The target is a YjgF-like protein from leotiomyceta. Its binding site combines a helical stretch, the loop leading into it, and a separate loop near the N-terminus.

Target sequence: MSYSGRQVFNPESLPSLHPSYSHISSTPLQPTSKLITIAGQVALDAATNTIPSSFGDQVELALANVKTCLDAAGAKITDIINVRQYIVNITEHDYATRVALYGKFMDGHKPPNTLVGVQGLAKKEFLFEIEVMAVLSS

The binder is a nanobody (VHH) of 118 residues, with this starting sequence: QVKLEESGGGLVQAGGSLRLSCAASGSTSSIFIMGWFRQAPGKEREFVADIDLDGDLTYYADSVKGRFTIYRDNYKNTVYLQMNSLKPEDTAVYYCNAVKSEDYEIYWGQGTQVTVSS

Structure prediction before any mutation:
């Protein structure tokens, strides 16, 4: 059982297709709970205004940008209740590296996740975008 | 720990075929992705193909799509890379890798040389 009363699980009859996520995230809400929504993060390096060319480097930087947003909102990785990942040319990239980087970032937390291939993102250089929602229960 | 052992590399003429094998041993129970990268001399290591073992979903670099096929046998611990219509630019050391759901670390083999001559 999670620290906040949050449960992340699958129905008995519907196991997840992948060890990196679960179908269901259930979070009790209190009057002081906050729903945190974070815009989709892409691989823009704010210090240099550059975008890495490698897909794996883009995943790593986009995840770091999610962490920056979570920190600013006072949320932890374990507060994430939903994830969406958007990938240009999804079948042509290093799948193993993305899954490894995401799995390490989530540190055992397995919230629901939607992964879709898209025609494009805001700039042609962006290959990866990740959007998260979180709930702060305090 | 996981040990990955590649085999099947060698010298082949352009247009020919090779099949690489990668056998995983040791702590293998949580391996759920296996794949191949390659590295030509003086170049960075580049993605070739991988397979998600839970759903047999496959992913290919654009440069090999249609020529290479990654697949596994009935045992989860071995994957193959069938390489057809080989070109001199396919010459590289081919490395197997694997990801474990237990730690999400990437484990690498020692590599096998593929040389395609004209």
């Amino acid at each position: 059982m999670s620290y906040s009363g949050r449960q992340v699980f699958n129905p008995e009859s519907l196991p997840s297709l992948h060890p990196s996520y679960s179908h269901i995230s259930s979070t009790p809400l209190q009057p002081t709970s906050k729903l945190i929504t974070i815009a989709g993060q892409v691989a823009l390096d704010a210090a240099t205004n550059t975008i890495p060319s490698s897909f794996g480097d883009q995943v790593e930087l986009a995840l770091a940008n999610v962490k920056t947003c979570l920190d600013a909102a006072g949320a932890k990785i374990t507060d994430i209740i939903n994830v969406r990942q958007y990938i240009v040319n999804i079948t042509e990239h290093d799948y193993a590296t993305r899954v490894a980087l995401y799995g390490k970032f989530m540190d055992g937390h397995k919230p629901p996740n939607t992964l879709v291939g898209v025609q494009g993102l805001a700039k042609k250089e962006f290959l990866f975008e990740i959007e998260v929602m979180a709930v702060l229960s305090s | 720990q996981v040990k990955l052992e590649e085999s099947g590399g060698g010298l082949v003429q352009a247009g020919g075929s090779l099949r690489l094998s990668c056998a995983a041993s040791g702590s293998t129970s949580s391996i759920f992705i296996m794949g191949w990268f390659r590295q030509a001399p003086g170049k960075e290591r580049e993605f070739v193909a991988d397979i998600d073992l839970d759903g047999d979903l496959t992913y290919y670099a654009d440069s090999v799509k249609g020529r290479f096929t990654i697949y596994r046998d009935n045992y989860k611990n071995t994957v193959y890379l069938q390489m057809n219509s080989l070109k001199p630019e396919d010459t590289a050391v081919y490395y197997c890798n694997a990801v474990k759901s237990e730690d999400y670390e990437i484990y690498w083999g020692q590599g096998t040389q593929v040389t395609v001559s004209s």

All structures here are computed, and every outcome comes from a prediction about the interface, with nothing measured. Residues are numbered sequentially along each chain, not by an antibody scheme. Each mutant is made from the running best and compared with it, beginning with the starting design.

## Mutant 1

What does I33F, in CDR1, do to binding?

Prediction: It is expected to weaken binding greatly. The binder's Ile33 rests against target Tyr95, Ala96 and Val99, and with phenylalanine there is no reliably modelled complex. The ring is probably too bulky for the space beside the helix.

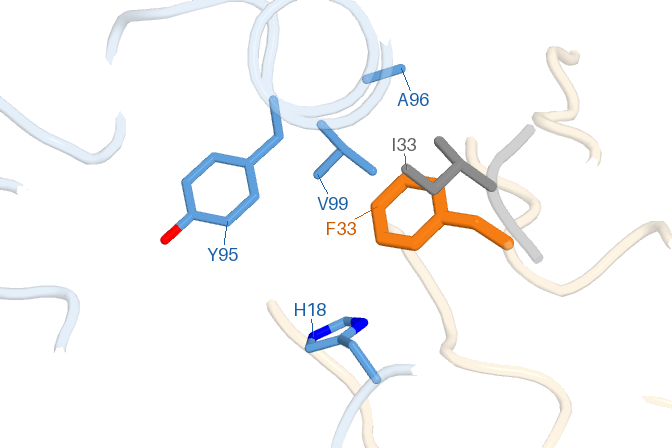
I33F beside target His18, Tyr95, Ala96 and Val99, with the old side chain gray, the new one orange and target residues blue. These views use one predicted model apiece and draw its polar contacts as dashes; the discussion ignores those that don't recur across predictions.

## Mutant 2

How does D52L+V99M, spanning CDR2 and CDR3, fare?

Prediction: It is a poorer predicted binder. The binder's Leu52 touches target His18 and Tyr95 but cannot make the hydrogen bonds that Asp52 offers them. Binder Met99 keeps target Ala96 and Ala100 and adds target Val99, while some packing elsewhere disappears. The lost hydrogen bonds are a plausible cause, though neither mutation is tested alone.

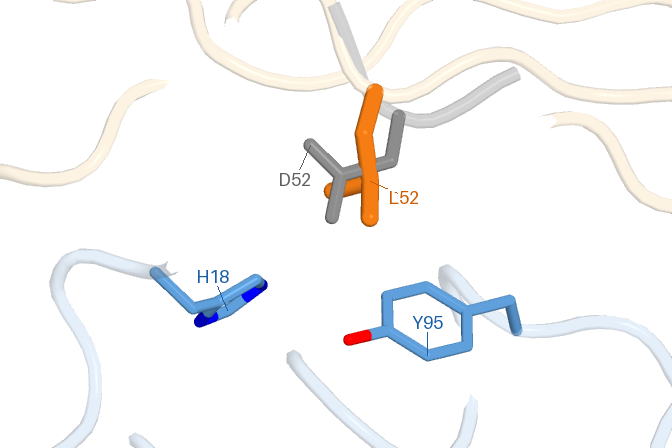
D52L with target His18 and Tyr95.

## Mutant 3

What follows from reversing a CDR3 charge with D103R?

Prediction: The mutation is predicted to be very damaging. The binder's Asp103 only grazes target Lys104, yet the mutant cannot be placed on the target with confidence. Arginine may repel that lysine or disturb the shape of CDR3; so faint a contact does not settle the matter.

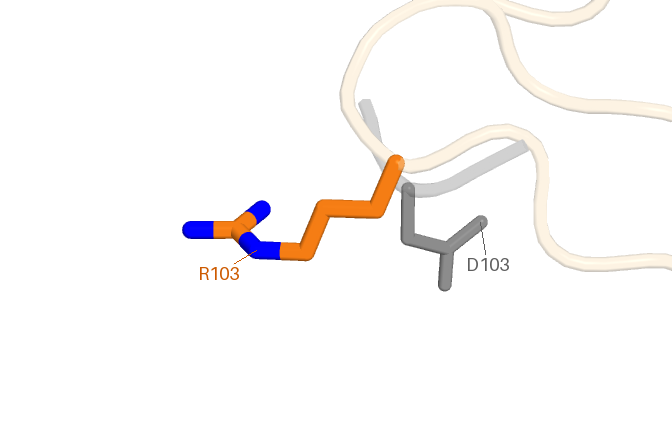
D103R, with no target residue near enough to draw.

## Mutant 4

What happens when Y59V+E105G shortens two side chains?

Prediction: Computed binding falls sharply. In CDR2, Tyr59 lies against target Thr91 and Tyr95, while Glu105 in CDR3 forms a salt bridge with target Lys104. No dependable complex emerges for the mutant. Losing the aromatic surface, the charge pair or both could be responsible.

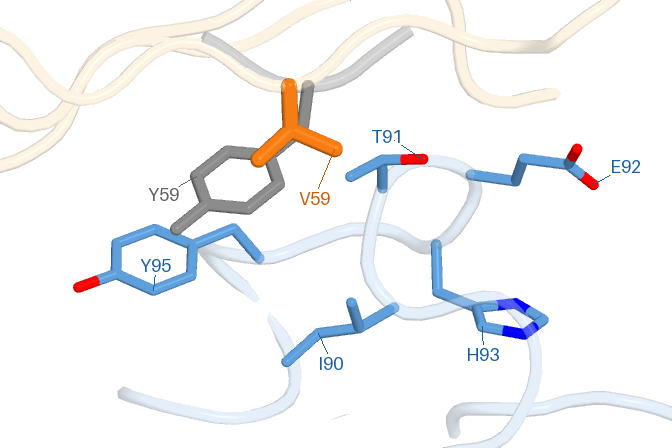
Y59V with target Ile90, Thr91, Glu92, His93 and Tyr95.

## Mutant 5

How does the interface respond to I33V?

Prediction: The mutation is predicted to strengthen binding, and it joins the running best. The binder's Val33 keeps target Tyr95 and Ala96 but no longer reaches target Val99, a contact that binder Tyr104 also loses. Lost contacts do not explain a gain. Given the result with phenylalanine, a smaller side chain may simply fit this space with less strain.

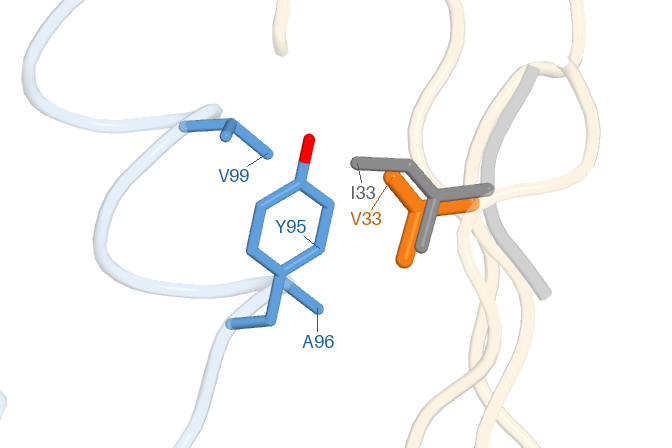
I33V with target Tyr95, Ala96 and Val99.

## Mutant 6

Does lengthening a CDR2 acid with D50E matter?

Prediction: It is predicted to be tolerated, with no clear gain, and is not kept. Like aspartate, the binder's Glu50 hydrogen-bonds to the backbone of target Tyr95 and Ala96 and sits near the like charge of target Asp94. It adds packing against target Ala96, as binder Asp54 does against target Pro19, but the polar interactions stay the same, which may explain the tie.

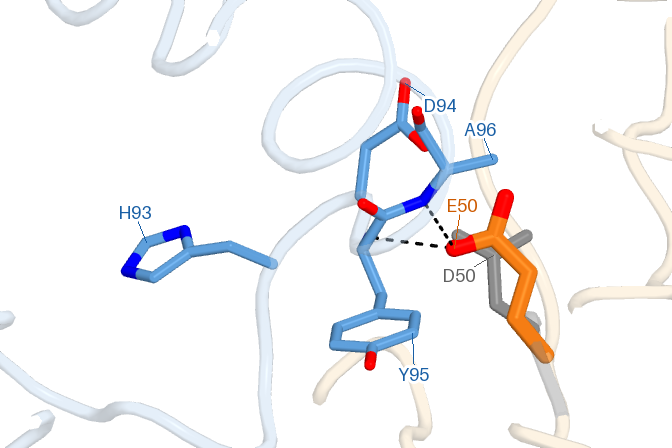
D50E with target His93, Asp94, Tyr95 and Ala96.

## Mutant 7

What is the effect of D103Y+Y104R, at neighbouring CDR3 positions?

Prediction: This is a far poorer predicted binder. In the running best, Tyr104 covers target Ala100, Gly103 and Lys104; the mutant has no trustworthy bound arrangement. Arginine would replace a flat ring with a positive charge near a lysine, although losing the binder's Asp103 could matter as much.

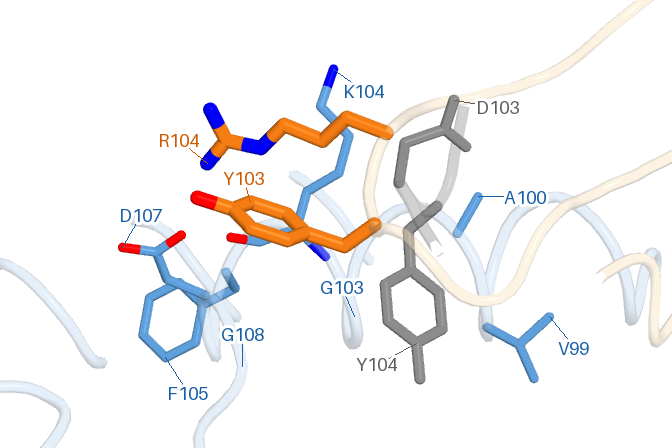
D103Y+Y104R laid onto the earlier design's pose, near target Val99, Ala100, Gly103 and Lys104.

## Mutant 8

What does Y104G do by itself?

Prediction: It is predicted to weaken binding severely. Glycine removes the binder's ring from target Ala100, Gly103 and Lys104, and the modelled placement becomes uncertain. Alanine and glycine leave a shallow patch on a helix, which an aromatic ring probably covers well. Glycine may also make CDR3 too flexible.

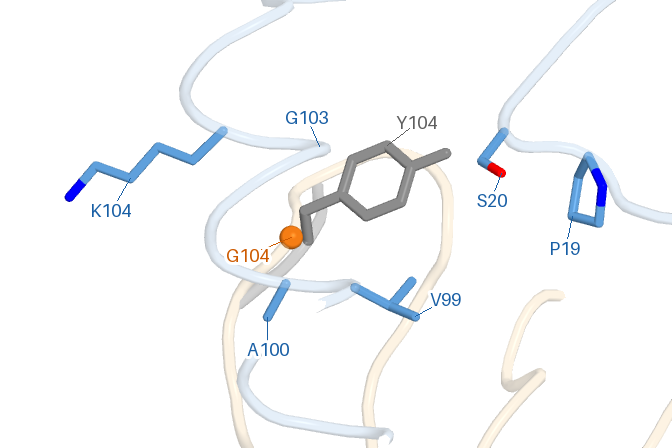
Y104G with target Pro19, Ser20, Val99, Ala100, Gly103 and Lys104.

## Mutant 9

How does V33M+D52K compare with the running best?

Prediction: The pair is predicted to be highly damaging. The binder's Val33 touches target Tyr95 and Ala96, and its Asp52 hydrogen-bonds to target His18 and Tyr95. With both replaced, no convincing complex is found. Methionine may crowd the helix, and lysine cannot accept hydrogen bonds as aspartate does, but their effects cannot be separated.

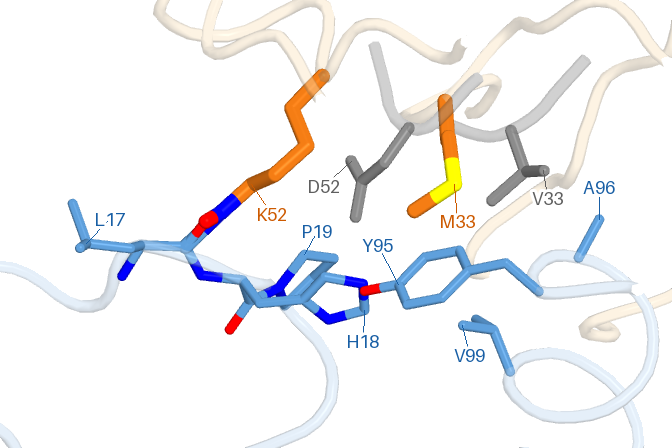
V33M+D52K with target Leu17, His18, Pro19, Tyr95, Ala96 and Val99.

## Mutant 10

What happens with D103Y alone?

Prediction: Modelled binding is much weaker. The binder's Asp103 makes only a glancing contact with target Lys104, yet tyrosine, like arginine, leaves the binding mode unresolved. Tyrosine is neutral, so repulsion cannot explain both results. The aspartate may instead support the loop's shape or supply a longer-range attraction.

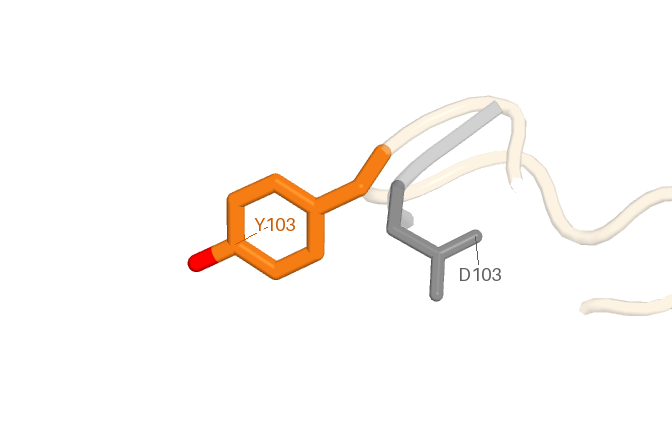
D103Y, with no target residue within drawing distance.

## Mutant 11

What comes of shortening a CDR3 acid with E105D?

Prediction: Expected binding is about the same, so the running best retains Glu105. The binder's Asp105 preserves the salt bridge to target Lys104, although neither it nor binder Tyr104 now packs against that lysine. The charge seems to matter more here than the length.

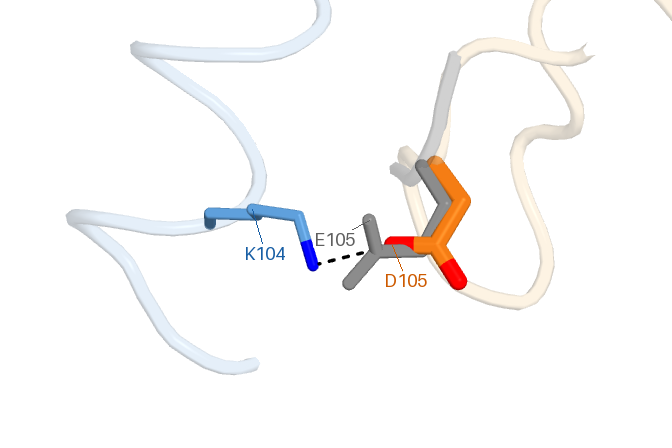
E105D with target Lys104.

## Mutant 12

Does D54Q, in CDR2, shift the balance?

Prediction: It is predicted to be tolerated without benefit, and is not carried forward. Aspartate and glutamine both merely brush target Leu17, His18 and Pro19. The binder apparently has little need of a negative charge here.

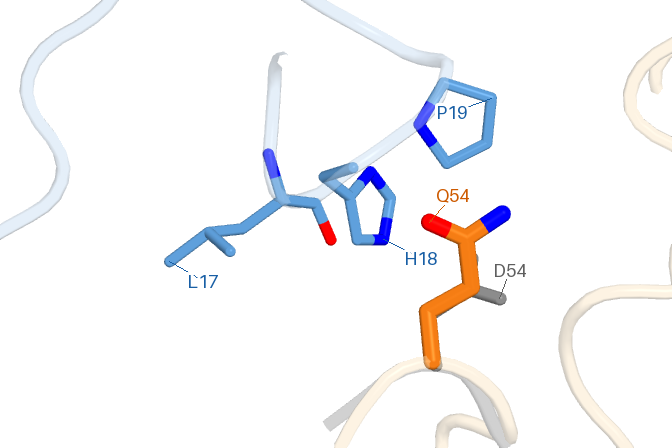
D54Q with target Leu17, His18 and Pro19.

## Mutant 13

How does V99R, in the binder's CDR3, turn out?

Prediction: It is predicted to weaken binding drastically. The binder's Val99 sits against target Ala96 and Ala100, and the mutant yields no credible bound model. Those alanines offer a small nonpolar surface, which probably provides neither room nor a charge partner for arginine.

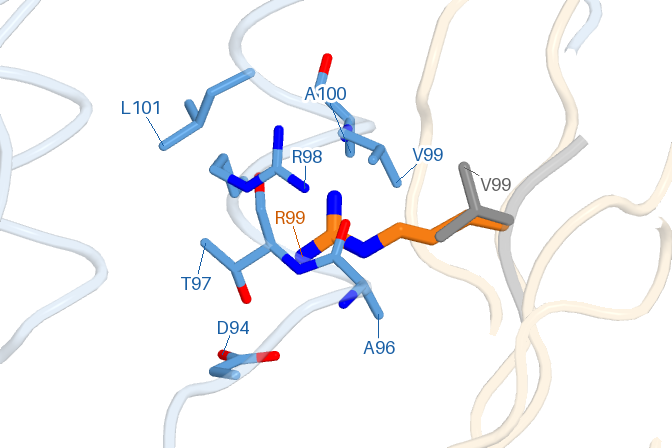
V99R laid onto the earlier design's pose, near target Asp94, Ala96, Thr97 and Ala100.

## Mutant 14

What does S101D+D103R do in CDR3?

Prediction: The result is a much poorer predicted binder. The binder's Ser101 contacts target Pro19 and its Asp103 skims target Lys104, while the mutant's position on the target is uncertain. Since D103R alone is very damaging to predicted binding in the starting design, this says little about S101D.

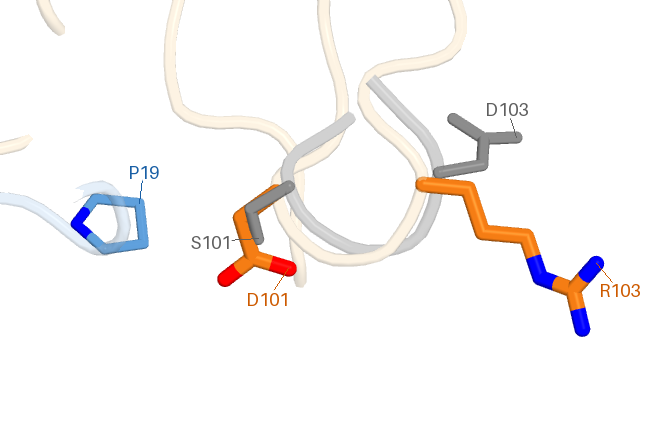
S101D+D103R with target Pro19.

## Mutant 15

What happens when D54I puts a nonpolar side chain in CDR2?

Prediction: The mutation is predicted to be advantageous and joins I33V in the running best. Where aspartate hardly meets the target, the binder's Ile54 packs against target His18 and Pro19. Elsewhere, binder Tyr104 loses target Lys104 and binder Ile106 loses target Thr97. Glutamine also removes the charge but brings no gain, so the benefit probably comes from nonpolar contact with the histidine and proline rings.

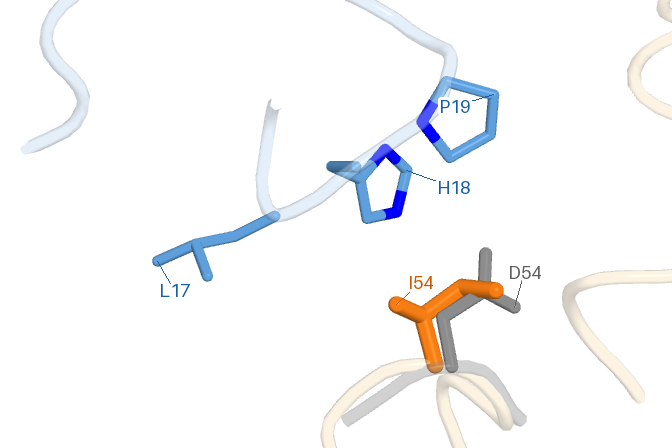
D54I with target Leu17, His18 and Pro19.

## Mutant 16

What does adding a hydroxyl to CDR1 with F32Y do?

Prediction: It is predicted to weaken binding, so the binder keeps Phe32. Either ring lies against target His18, Pro19 and Val99, so the contacts do not explain the difference. One possibility is that the hydroxyl is partly buried without a hydrogen-bond partner.

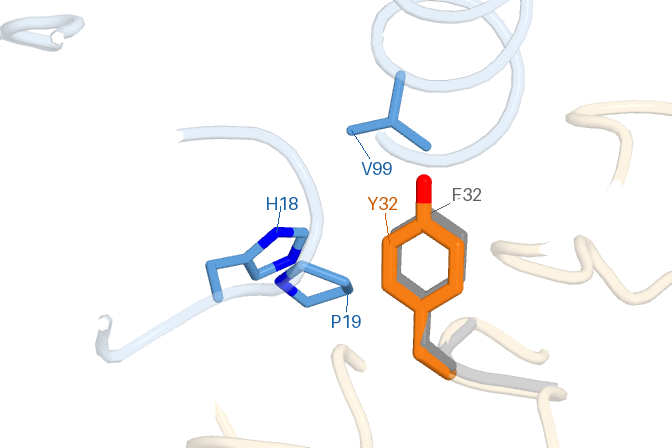
F32Y with target His18, Pro19 and Val99.

## Mutant 17

How does the design respond to D56G, in CDR2?

Prediction: Computed binding is essentially unchanged, and the running best stands. Neither aspartate nor glycine makes a lasting contact with the target, which probably explains the indifference.

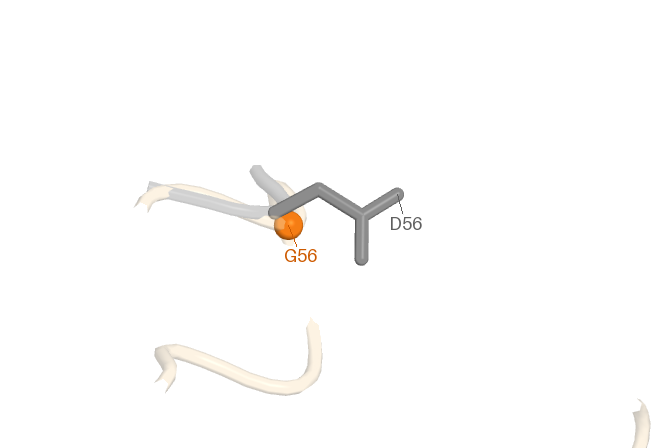
D56G, with no target residue close enough to show.

## Mutant 18

What does D50E+N97L, in CDR2 and CDR3, produce?

Prediction: It produces a better predicted binder, and both mutations are kept. The binder's Glu50 retains the hydrogen bonds to the backbone of target Tyr95 and Ala96 and now packs against target Asp94 and Ala96, despite sharing the aspartate's charge. Binder Leu97, like asparagine, scarcely reaches target Ala96, and binder Val99 loses target Ala100. D50E alone is neutral in an earlier design and N97L is never tested alone, so the credit goes to the pair, with no clear explanation in the contacts.

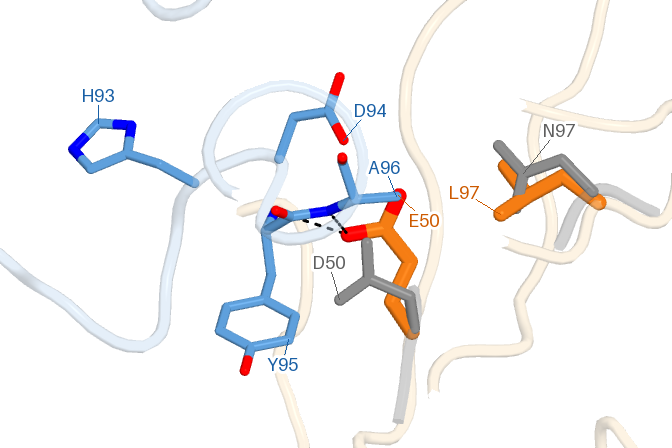
D50E+N97L with target His93, Asp94, Tyr95 and Ala96.

## The resulting design

The overall best is mutant 18, which carries I33V+D50E+D54I+N97L. It is a far better predicted binder than the starting design, and its interface is modelled with confidence.

Final sequence: QVKLEESGGGLVQAGGSLRLSCAASGSTSSIFVMGWFRQAPGKEREFVAEIDLIGDLTYYADSVKGRFTIYRDNYKNTVYLQMNSLKPEDTAVYYCLAVKSEDYEIYWGQGTQVTVSS

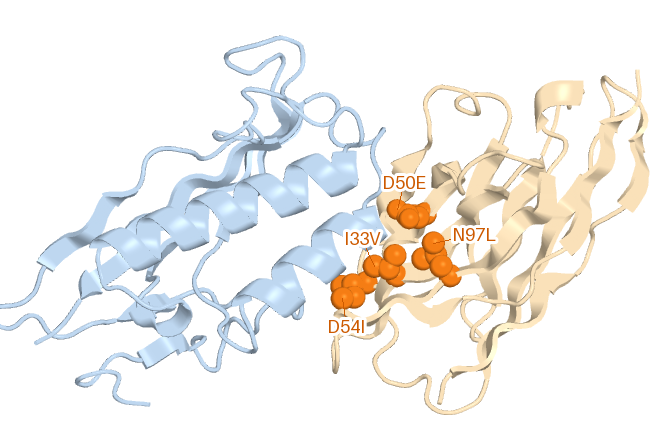
The whole final complex, with the target pale blue, the binder pale orange and the side chains that differ from the start as orange spheres.

## What this target wants

Against the target's helix, the predictions favor compact nonpolar side chains: valine at binder positions 33 and 99, both touching target Ala96. They favor Tyr104 on the binder over the shallow patch at target Ala100 and Gly103. At target His18 and Pro19, they prefer the nonpolar surfaces of binder Phe32 and Ile54.

Acidic binder residues supply key polar contacts. Asp52 hydrogen-bonds to target His18 and Tyr95, either acid at position 50 meets the backbone at the start of the helix, and either acid at 105 pairs with target Lys104. The best design combines Glu50 with Leu97. It also retains Tyr59 and the framework residues Phe37, Phe47, Tyr60 and Lys65 along target Thr91 to Tyr95, though none is tested individually.

The predictions argue against a bulky ring at binder position 33, tyrosine at 32, arginine at 99 and glycine at 104, and, from paired mutations only, against replacing Asp52. They also favor keeping the binder's Asp103, which shows that a residue can matter greatly while hardly touching the target.